# Fitting a Minibinder to a Bacterial PilZ Domain-Containing Protein

The surface that the binder covers on its target, a bacterial PilZ domain-containing protein, combines strands, loops and a helical stretch. Aromatic and aliphatic side chains lie alongside exposed backbone groups and several acidic residues. The binder has 87 residues and meets this surface mainly through its third helix, with further contacts from its other helices and loops.

Target sequence: MGDFIMANGIEKRRFKRMKADLRLNVSSLFNQDNKEIKNLDSPITVTNISEGGIAFESKSMLPINFYFNAALNLGSETDTLYSVVKIIRSQPIEGTDNYLYGCEFVGMAPILGYIFDEYEAKIEKKN

Starting binder sequence: SPNFVPISDENVKKVIEITKKKTKELLKKRGLPPKSDEELEEEIKRIIEELKKEGGGNIDPKERYIFPQLLNFALFITKIILEAAAQ

All structures and binding outcomes here are computed predictions, and none has been measured. Each candidate carries one replacement in the template, meaning the best binder design up to that point.

## The target's glycine loop and the adjoining helix

Against the target, changing aspartate 60 to serine makes for an essentially unchanged binder in the prediction. Asp60, in a binder loop, rests against target Gly107, whereas the smaller serine only grazes it. Neither this contact nor the negative charge appears essential. The template keeps Asp60.

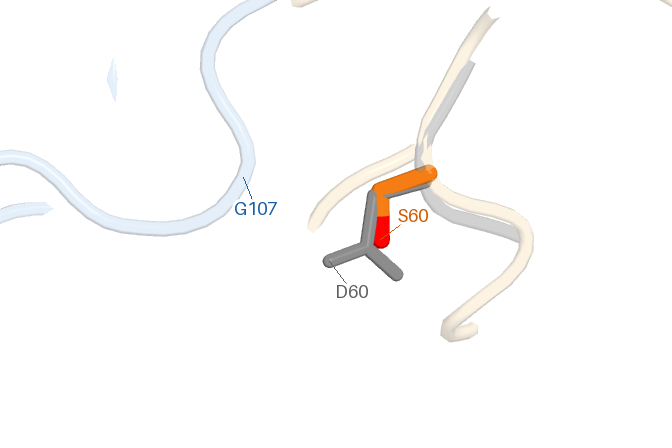
Binder aspartate 60 to serine beside target Gly107, with the old side chain in gray, the new one in orange and the target in blue. Dashes in these pictures mark polar contacts in a single prediction; a bond that most other predictions lack is treated as absent in the text.

For phenylalanine 73 to tyrosine, the computed verdict is beneficial. Phe73, in the binder's third helix, lies against target Ala109, and tyrosine keeps that contact while also reaching Ile111. The hydroxyl lengthens the side chain without sacrificing the ring, which may help it span the junction of loop and helix on the target. Tyr73 enters the template.

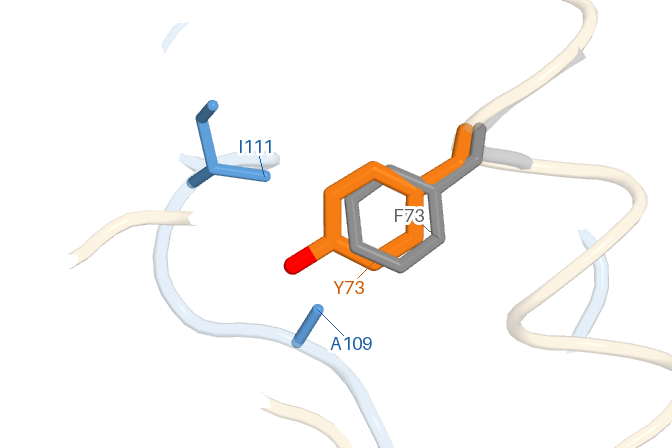
Binder phenylalanine 73 to tyrosine, with target Ala109 and Ile111.

## Polar contacts along the third helix

With asparagine 72 changed to threonine, the modelled grip on the target neither tightens nor loosens appreciably. Both side chains form a hydrogen bond to the backbone of target Tyr82 and touch Leu112, although threonine trades packing against Tyr82 for Leu81. Elsewhere, binder Pro68 gains target Ser83, binder Gln69 bonds to the backbone of target Ala109, and binder Thr78 meets the target's own Thr78, while binder Tyr73 loses Ala109. The preserved bond to Tyr82 may explain the tolerance, but the added contacts bring no clear benefit, and Asn72 stays.

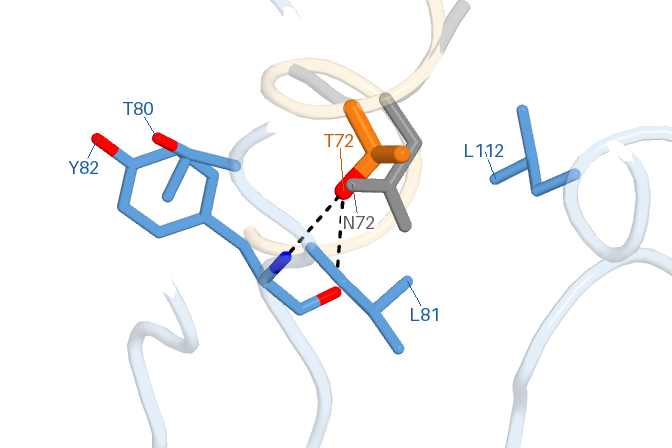
Binder asparagine 72 to threonine, with target Thr80, Leu81, Tyr82 and Leu112.

Glutamine 69 to serine is strongly unfavorable for predicted binding. Binder Gln69 lies against target Gly107 and forms a hydrogen bond to its backbone. Serine is also polar, but it scarcely reaches the glycine and makes no such bond, and binder Tyr73 loses target Ala109 as well. Serine is probably too short to bridge the gap, so the template retains glutamine.

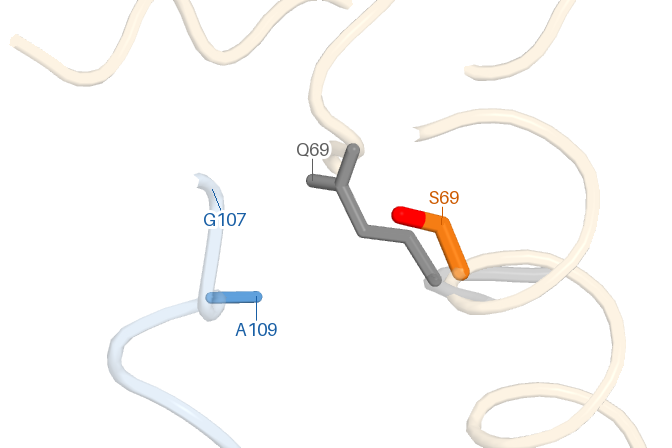
Binder glutamine 69 to serine, with target Gly107 and Ala109.

After arginine 64 is changed to glycine, predicted binding deteriorates sharply. Binder Arg64 extends along target Phe30 and Asn34 and forms a hydrogen bond to the latter, using a side chain that offers both packing surface and a polar tip. Glycine gives up these interactions for a marginal contact with target Val84, and its flexibility may also weaken the third helix. Arg64 remains.

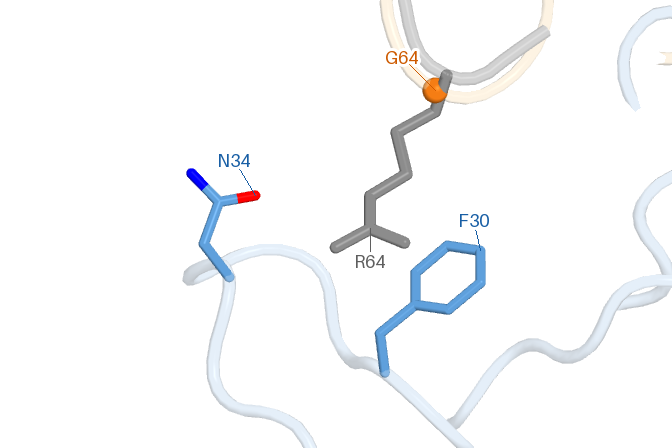
Binder arginine 64 to glycine, with target Phe30 and Asn34.

## The hydrophobic patches

Changing phenylalanine 76 to leucine makes for a better predicted binder against this target. From the third helix, both residues contact target Ile111 and Tyr114. Binder Thr78 gains a contact with target Thr78, and binder Tyr73 loses its contact with target Ala109. Since the immediate partners are the same, the cause is uncertain, though a smaller hydrophobic side chain may let the helix settle more comfortably. The template now carries Leu76 as well as Tyr73.

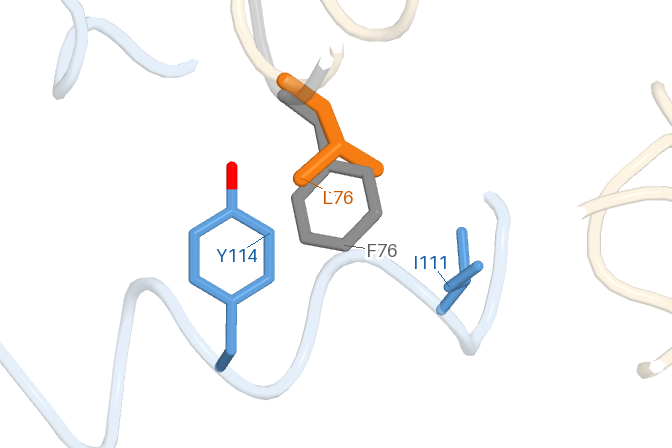
Binder phenylalanine 76 to leucine, with target Ile111 and Tyr114.

The phenylalanine 4 to glutamate candidate is judged detrimental in the prediction. Phe4, in a loop near the binder's amino terminus, covers target Met108, Ala109 and Pro110, whereas glutamate holds only Pro110. A broad ring suits this nonpolar stretch, and a carboxylate probably covers it poorly while finding no complementary charge. The template keeps Phe4.

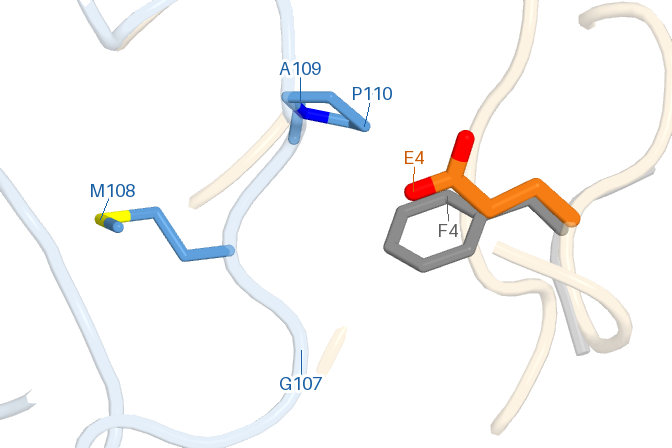
Binder phenylalanine 4 to glutamate, with target Gly107, Met108, Ala109 and Pro110.

When leucine 75 is changed to arginine, the computed grip loosens greatly. Leu75, in the third helix, sits against target Thr78, Thr80 and Tyr82. Arginine forms hydrogen bonds to the backbones of target Thr78 and Thr80 and to Tyr114, makes a salt bridge with Asp79 and reaches Ile115, but it leaves Tyr82. Binder Asp60 and Tyr65 both lose target Gly107, binder Phe4 shifts from Pro110 to Gly107, and binder Pro68 gains target Ser83.

The new polar interactions look attractive, yet they may not repay the cost of stripping water from a charged group and disturbing the nonpolar packing. A longer list of contacts need not mean a better interface. Leu75 stays.

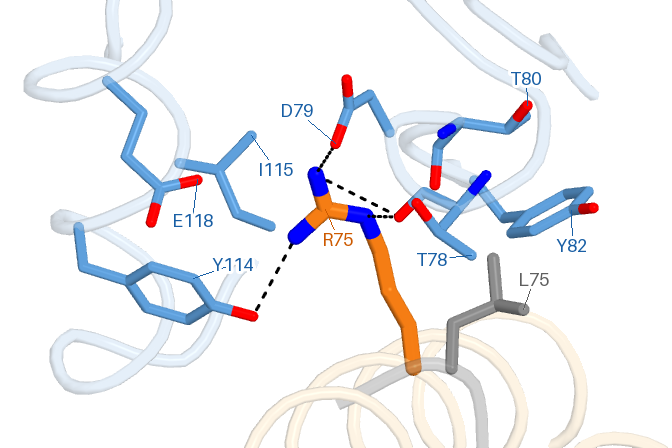
Binder leucine 75 to arginine, with target Thr78, Asp79, Thr80, Tyr82, Tyr114, Ile115 and Glu118.

Tyrosine 65 to lysine is highly unfavorable for modelled binding. Tyr65, early in the third helix, contacts target Val84, Val106 and Gly107. Lysine retains only Val106, although binder Phe4 picks up Gly107. The valines form a greasy patch, so incomplete coverage and a nearby charge are both plausible causes. This candidate is set aside.

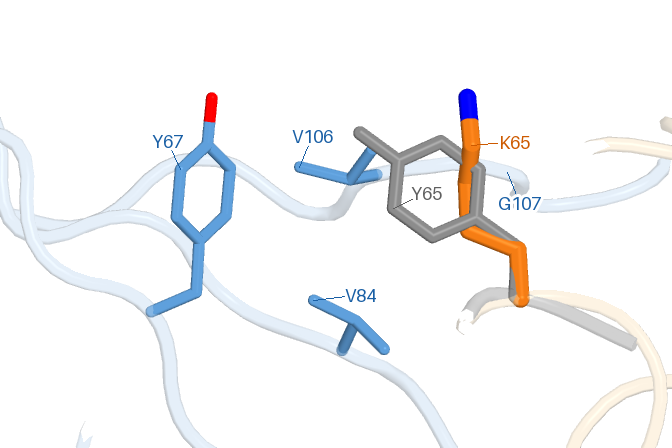
Binder tyrosine 65 to lysine, with target Tyr67, Val84, Val106 and Gly107.

## The rim of the interface

Following the replacement of lysine 29 with asparagine, predicted binding remains comparable. Lys29, in the binder's first helix, forms a salt bridge with target Glu77, while asparagine has no persistent partner on the target. Meanwhile binder Arg64 gains a salt bridge with target Glu36. That gain may compensate, or the lost pair may contribute little, as is common for salt bridges exposed to water. The template is unchanged.

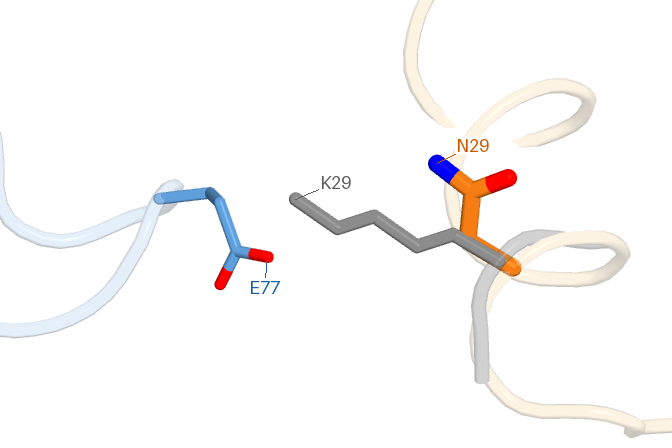
Binder lysine 29 to asparagine, with target Glu77.

Asparagine 58 to aspartate makes for a binder of about the same expected strength. This binder loop position only brushes target Ala109 with either side chain, so the new charge probably has little to act on. Asn58 is retained.

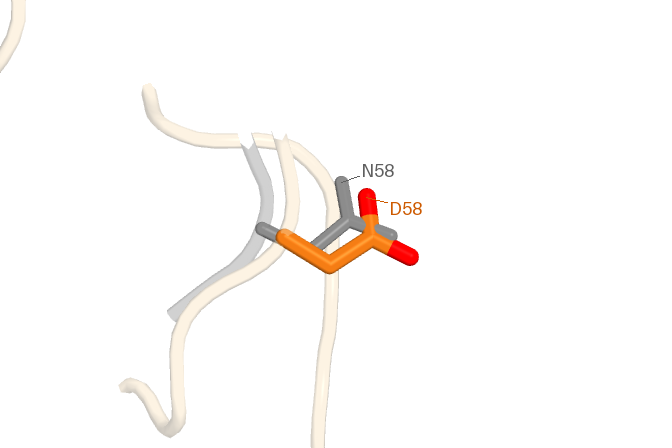
Binder asparagine 58 to aspartate, with no target residue near enough to be drawn.

## The target's strand and the neighboring helix

For proline 68 to glutamine, the predicted effect is detrimental. Pro68, in the third helix, rests against target Tyr82. Glutamine keeps that partner and adds target Asn69 and Ser83, but binder Leu75 loses target Thr78. The contacts do not clearly explain the decline; perhaps the compact, rigid proline ring fits the tyrosine better than a flexible polar chain does. Pro68 stays.

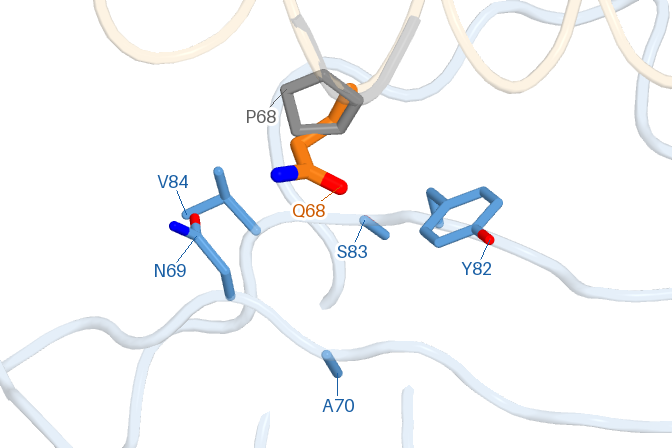
Binder proline 68 to glutamine, with target Asn69, Ala70, Tyr82, Ser83 and Val84.

The modelled grip of the lysine 79 to histidine candidate loosens markedly. Lys79, in the third helix, touches target Thr78 and forms salt bridges with target Asp79 and Glu118. Histidine keeps the threonine contact and adds a hydrogen bond to it, but both bridges disappear, and binder Leu75 loses that same threonine. Being shorter and mostly uncharged at neutral pH, histidine is probably a poor match for the acidic pair. The template keeps Lys79.

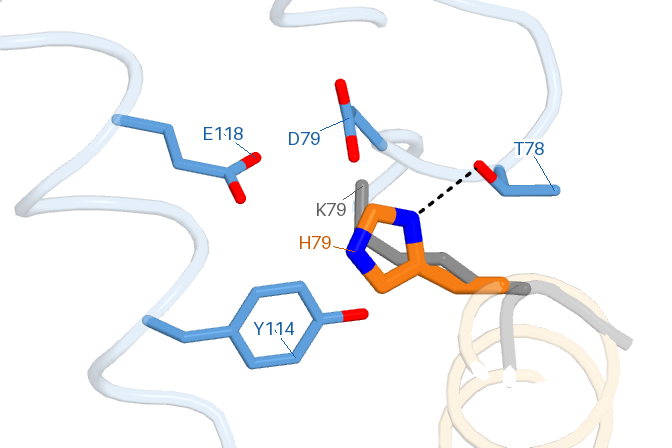
Binder lysine 79 to histidine, with target Thr78, Asp79, Tyr114 and Glu118.

Leucine 76 to lysine is unfavorable for computed binding. Lysine still lies against target Ile111 and Tyr114, while the contact between binder Thr78 and target Thr78 is lost. Phenylalanine, leucine and lysine thus share the same partners but fare differently, suggesting that this patch prefers a compact, uncharged side chain. Leu76 remains.

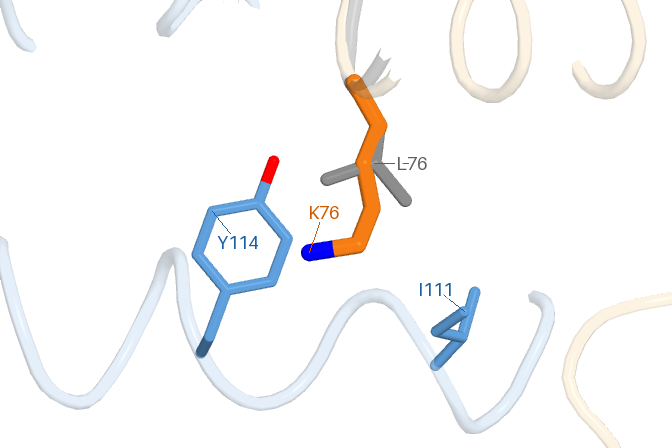
Binder leucine 76 to lysine, with target Ile111 and Tyr114.

## The target's loops and the valine patch

After aspartate 60 is changed to lysine, expected binding deteriorates. This binder loop residue still contacts target Gly107, but binder Tyr65 no longer does. Because serine is tolerated here, the loss of negative charge is an unlikely cause, and lysine's length or positive charge is a more plausible one. Asp60 is kept.

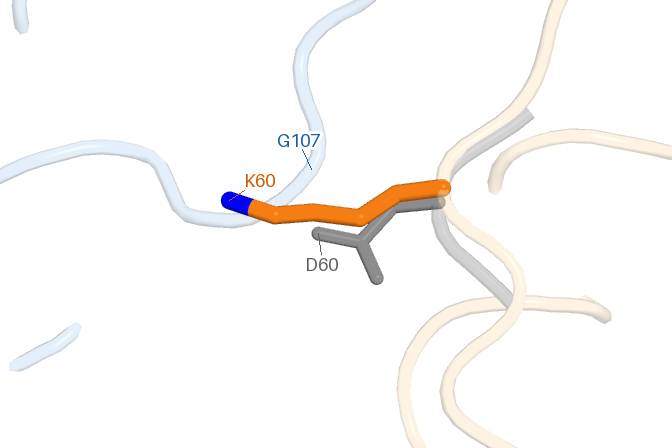
Binder aspartate 60 to lysine, with target Gly107.

Changing the binder's threonine 78 to tyrosine makes for a far worse predicted binder. Either residue reaches from the third helix to target Thr78, but with tyrosine present, binder Leu75 loses target Tyr82. The large ring gains no new partner and may disturb its neighbor's seating. The same Tyr82 contact is missing with arginine at binder position 75, which hints at its importance. The template retains threonine.

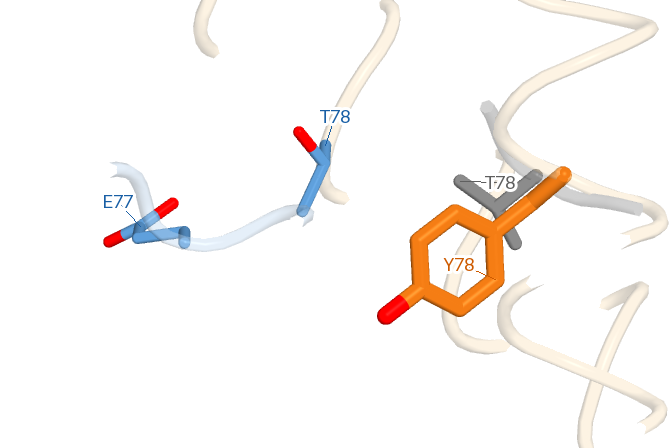
Binder threonine 78 to tyrosine, with target Glu77 and Thr78.

For glutamine 69 to arginine, the computed verdict is severely detrimental. In the current template, Gln69 touches target Gly107 without its earlier hydrogen bond. Arginine makes that backbone bond, yet binder Asp60 and Tyr65 both lose contact with the glycine. The bond alone therefore cannot account for glutamine's value. Together with the serine result, this suggests a space that serine underfills and the larger, charged arginine crowds. Gln69 stays.

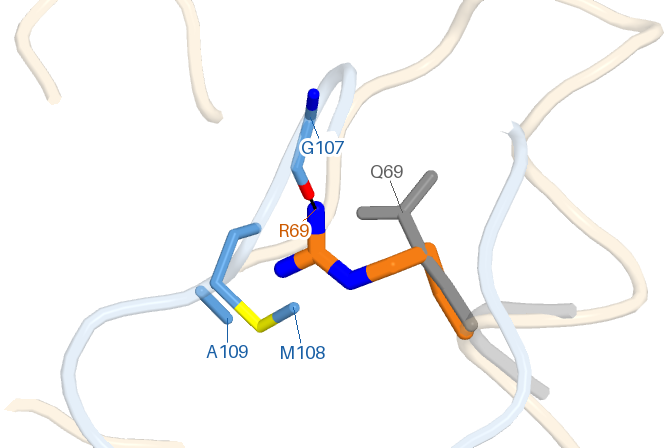
Binder glutamine 69 to arginine, with target Gly107, Met108 and Ala109.

With tyrosine 65 changed to leucine, the predicted grip tightens. Leucine keeps target Val84 and Val106 but gives up Gly107. Binder Asp60 and Gln69 also lose that glycine, while binder Phe4 gains it and binder Arg64 forms a salt bridge with target Glu36. Unlike lysine, leucine covers both valines with a nonpolar side chain, which seems to matter more here than an aromatic ring or contact with Gly107. Leu65 joins the template.

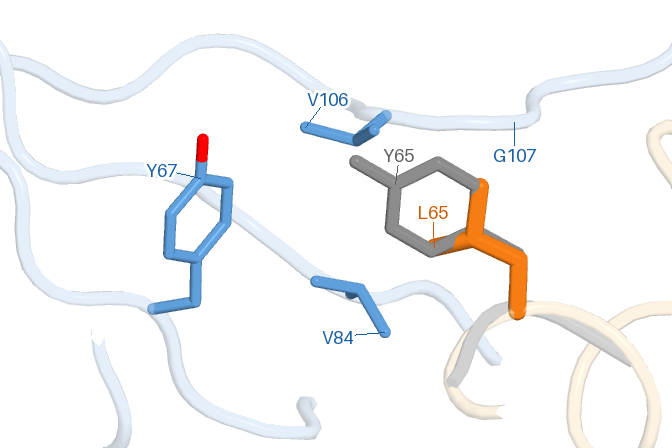
Binder tyrosine 65 to leucine, with target Tyr67, Val84, Val106 and Gly107.

## The assembled interface

The best design combines tyrosine 65 to leucine, phenylalanine 73 to tyrosine and phenylalanine 76 to leucine. It is predicted to bind far better than the starting design, and its interface is modelled with confidence.

Final binder sequence: SPNFVPISDENVKKVIEITKKKTKELLKKRGLPPKSDEELEEEIKRIIEELKKEGGGNIDPKERLIFPQLLNYALLITKIILEAAAQ

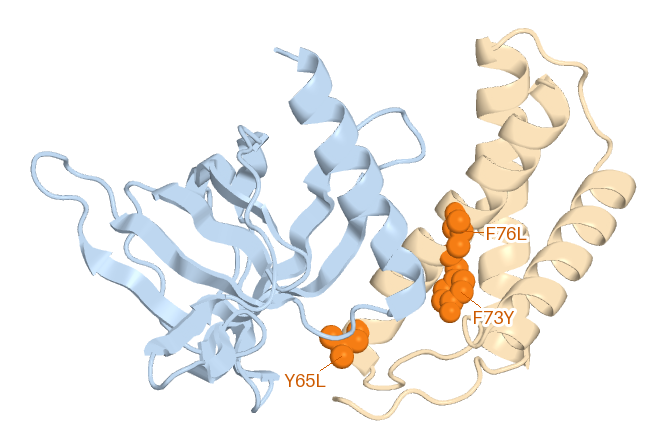
The final complex, with the target in pale blue, the binder in pale orange and the side chains that differ from the start as orange spheres.

The predictions favor a third helix with moderately sized nonpolar side chains: Leu65 on target Val84 and Val106, Leu76 on target Ile111 and Tyr114, and Pro68 and Leu75 around target Tyr82, alongside the untested binder Leu71. Binder Phe4 adds nonpolar cover over target Met108 and Ala109. Tyrosine is preferred at binder position 73 and glutamine at 69, although neither keeps a steady target contact in the final model.

Among polar residues, the predictions favor long, basic side chains at both ends of this helical face, with binder Arg64 at target Phe30, Asn34 and Glu36, and binder Lys79 at target Asp79 and Glu118. Binder position 72 accepts asparagine or threonine, each bonding to the backbone of target Tyr82, and positions 29, 58 and 60 tolerate the small polar replacements tried.

The predictions weigh against charge at binder positions 4, 65, 75 and 76, against the longer or bulkier residues tried at 60, 68, 69 and 78, and against the shorter ones tried at 64, 69 and 79. Overall they favor a closely fitting hydrophobic center flanked by basic side chains long enough to reach their partners.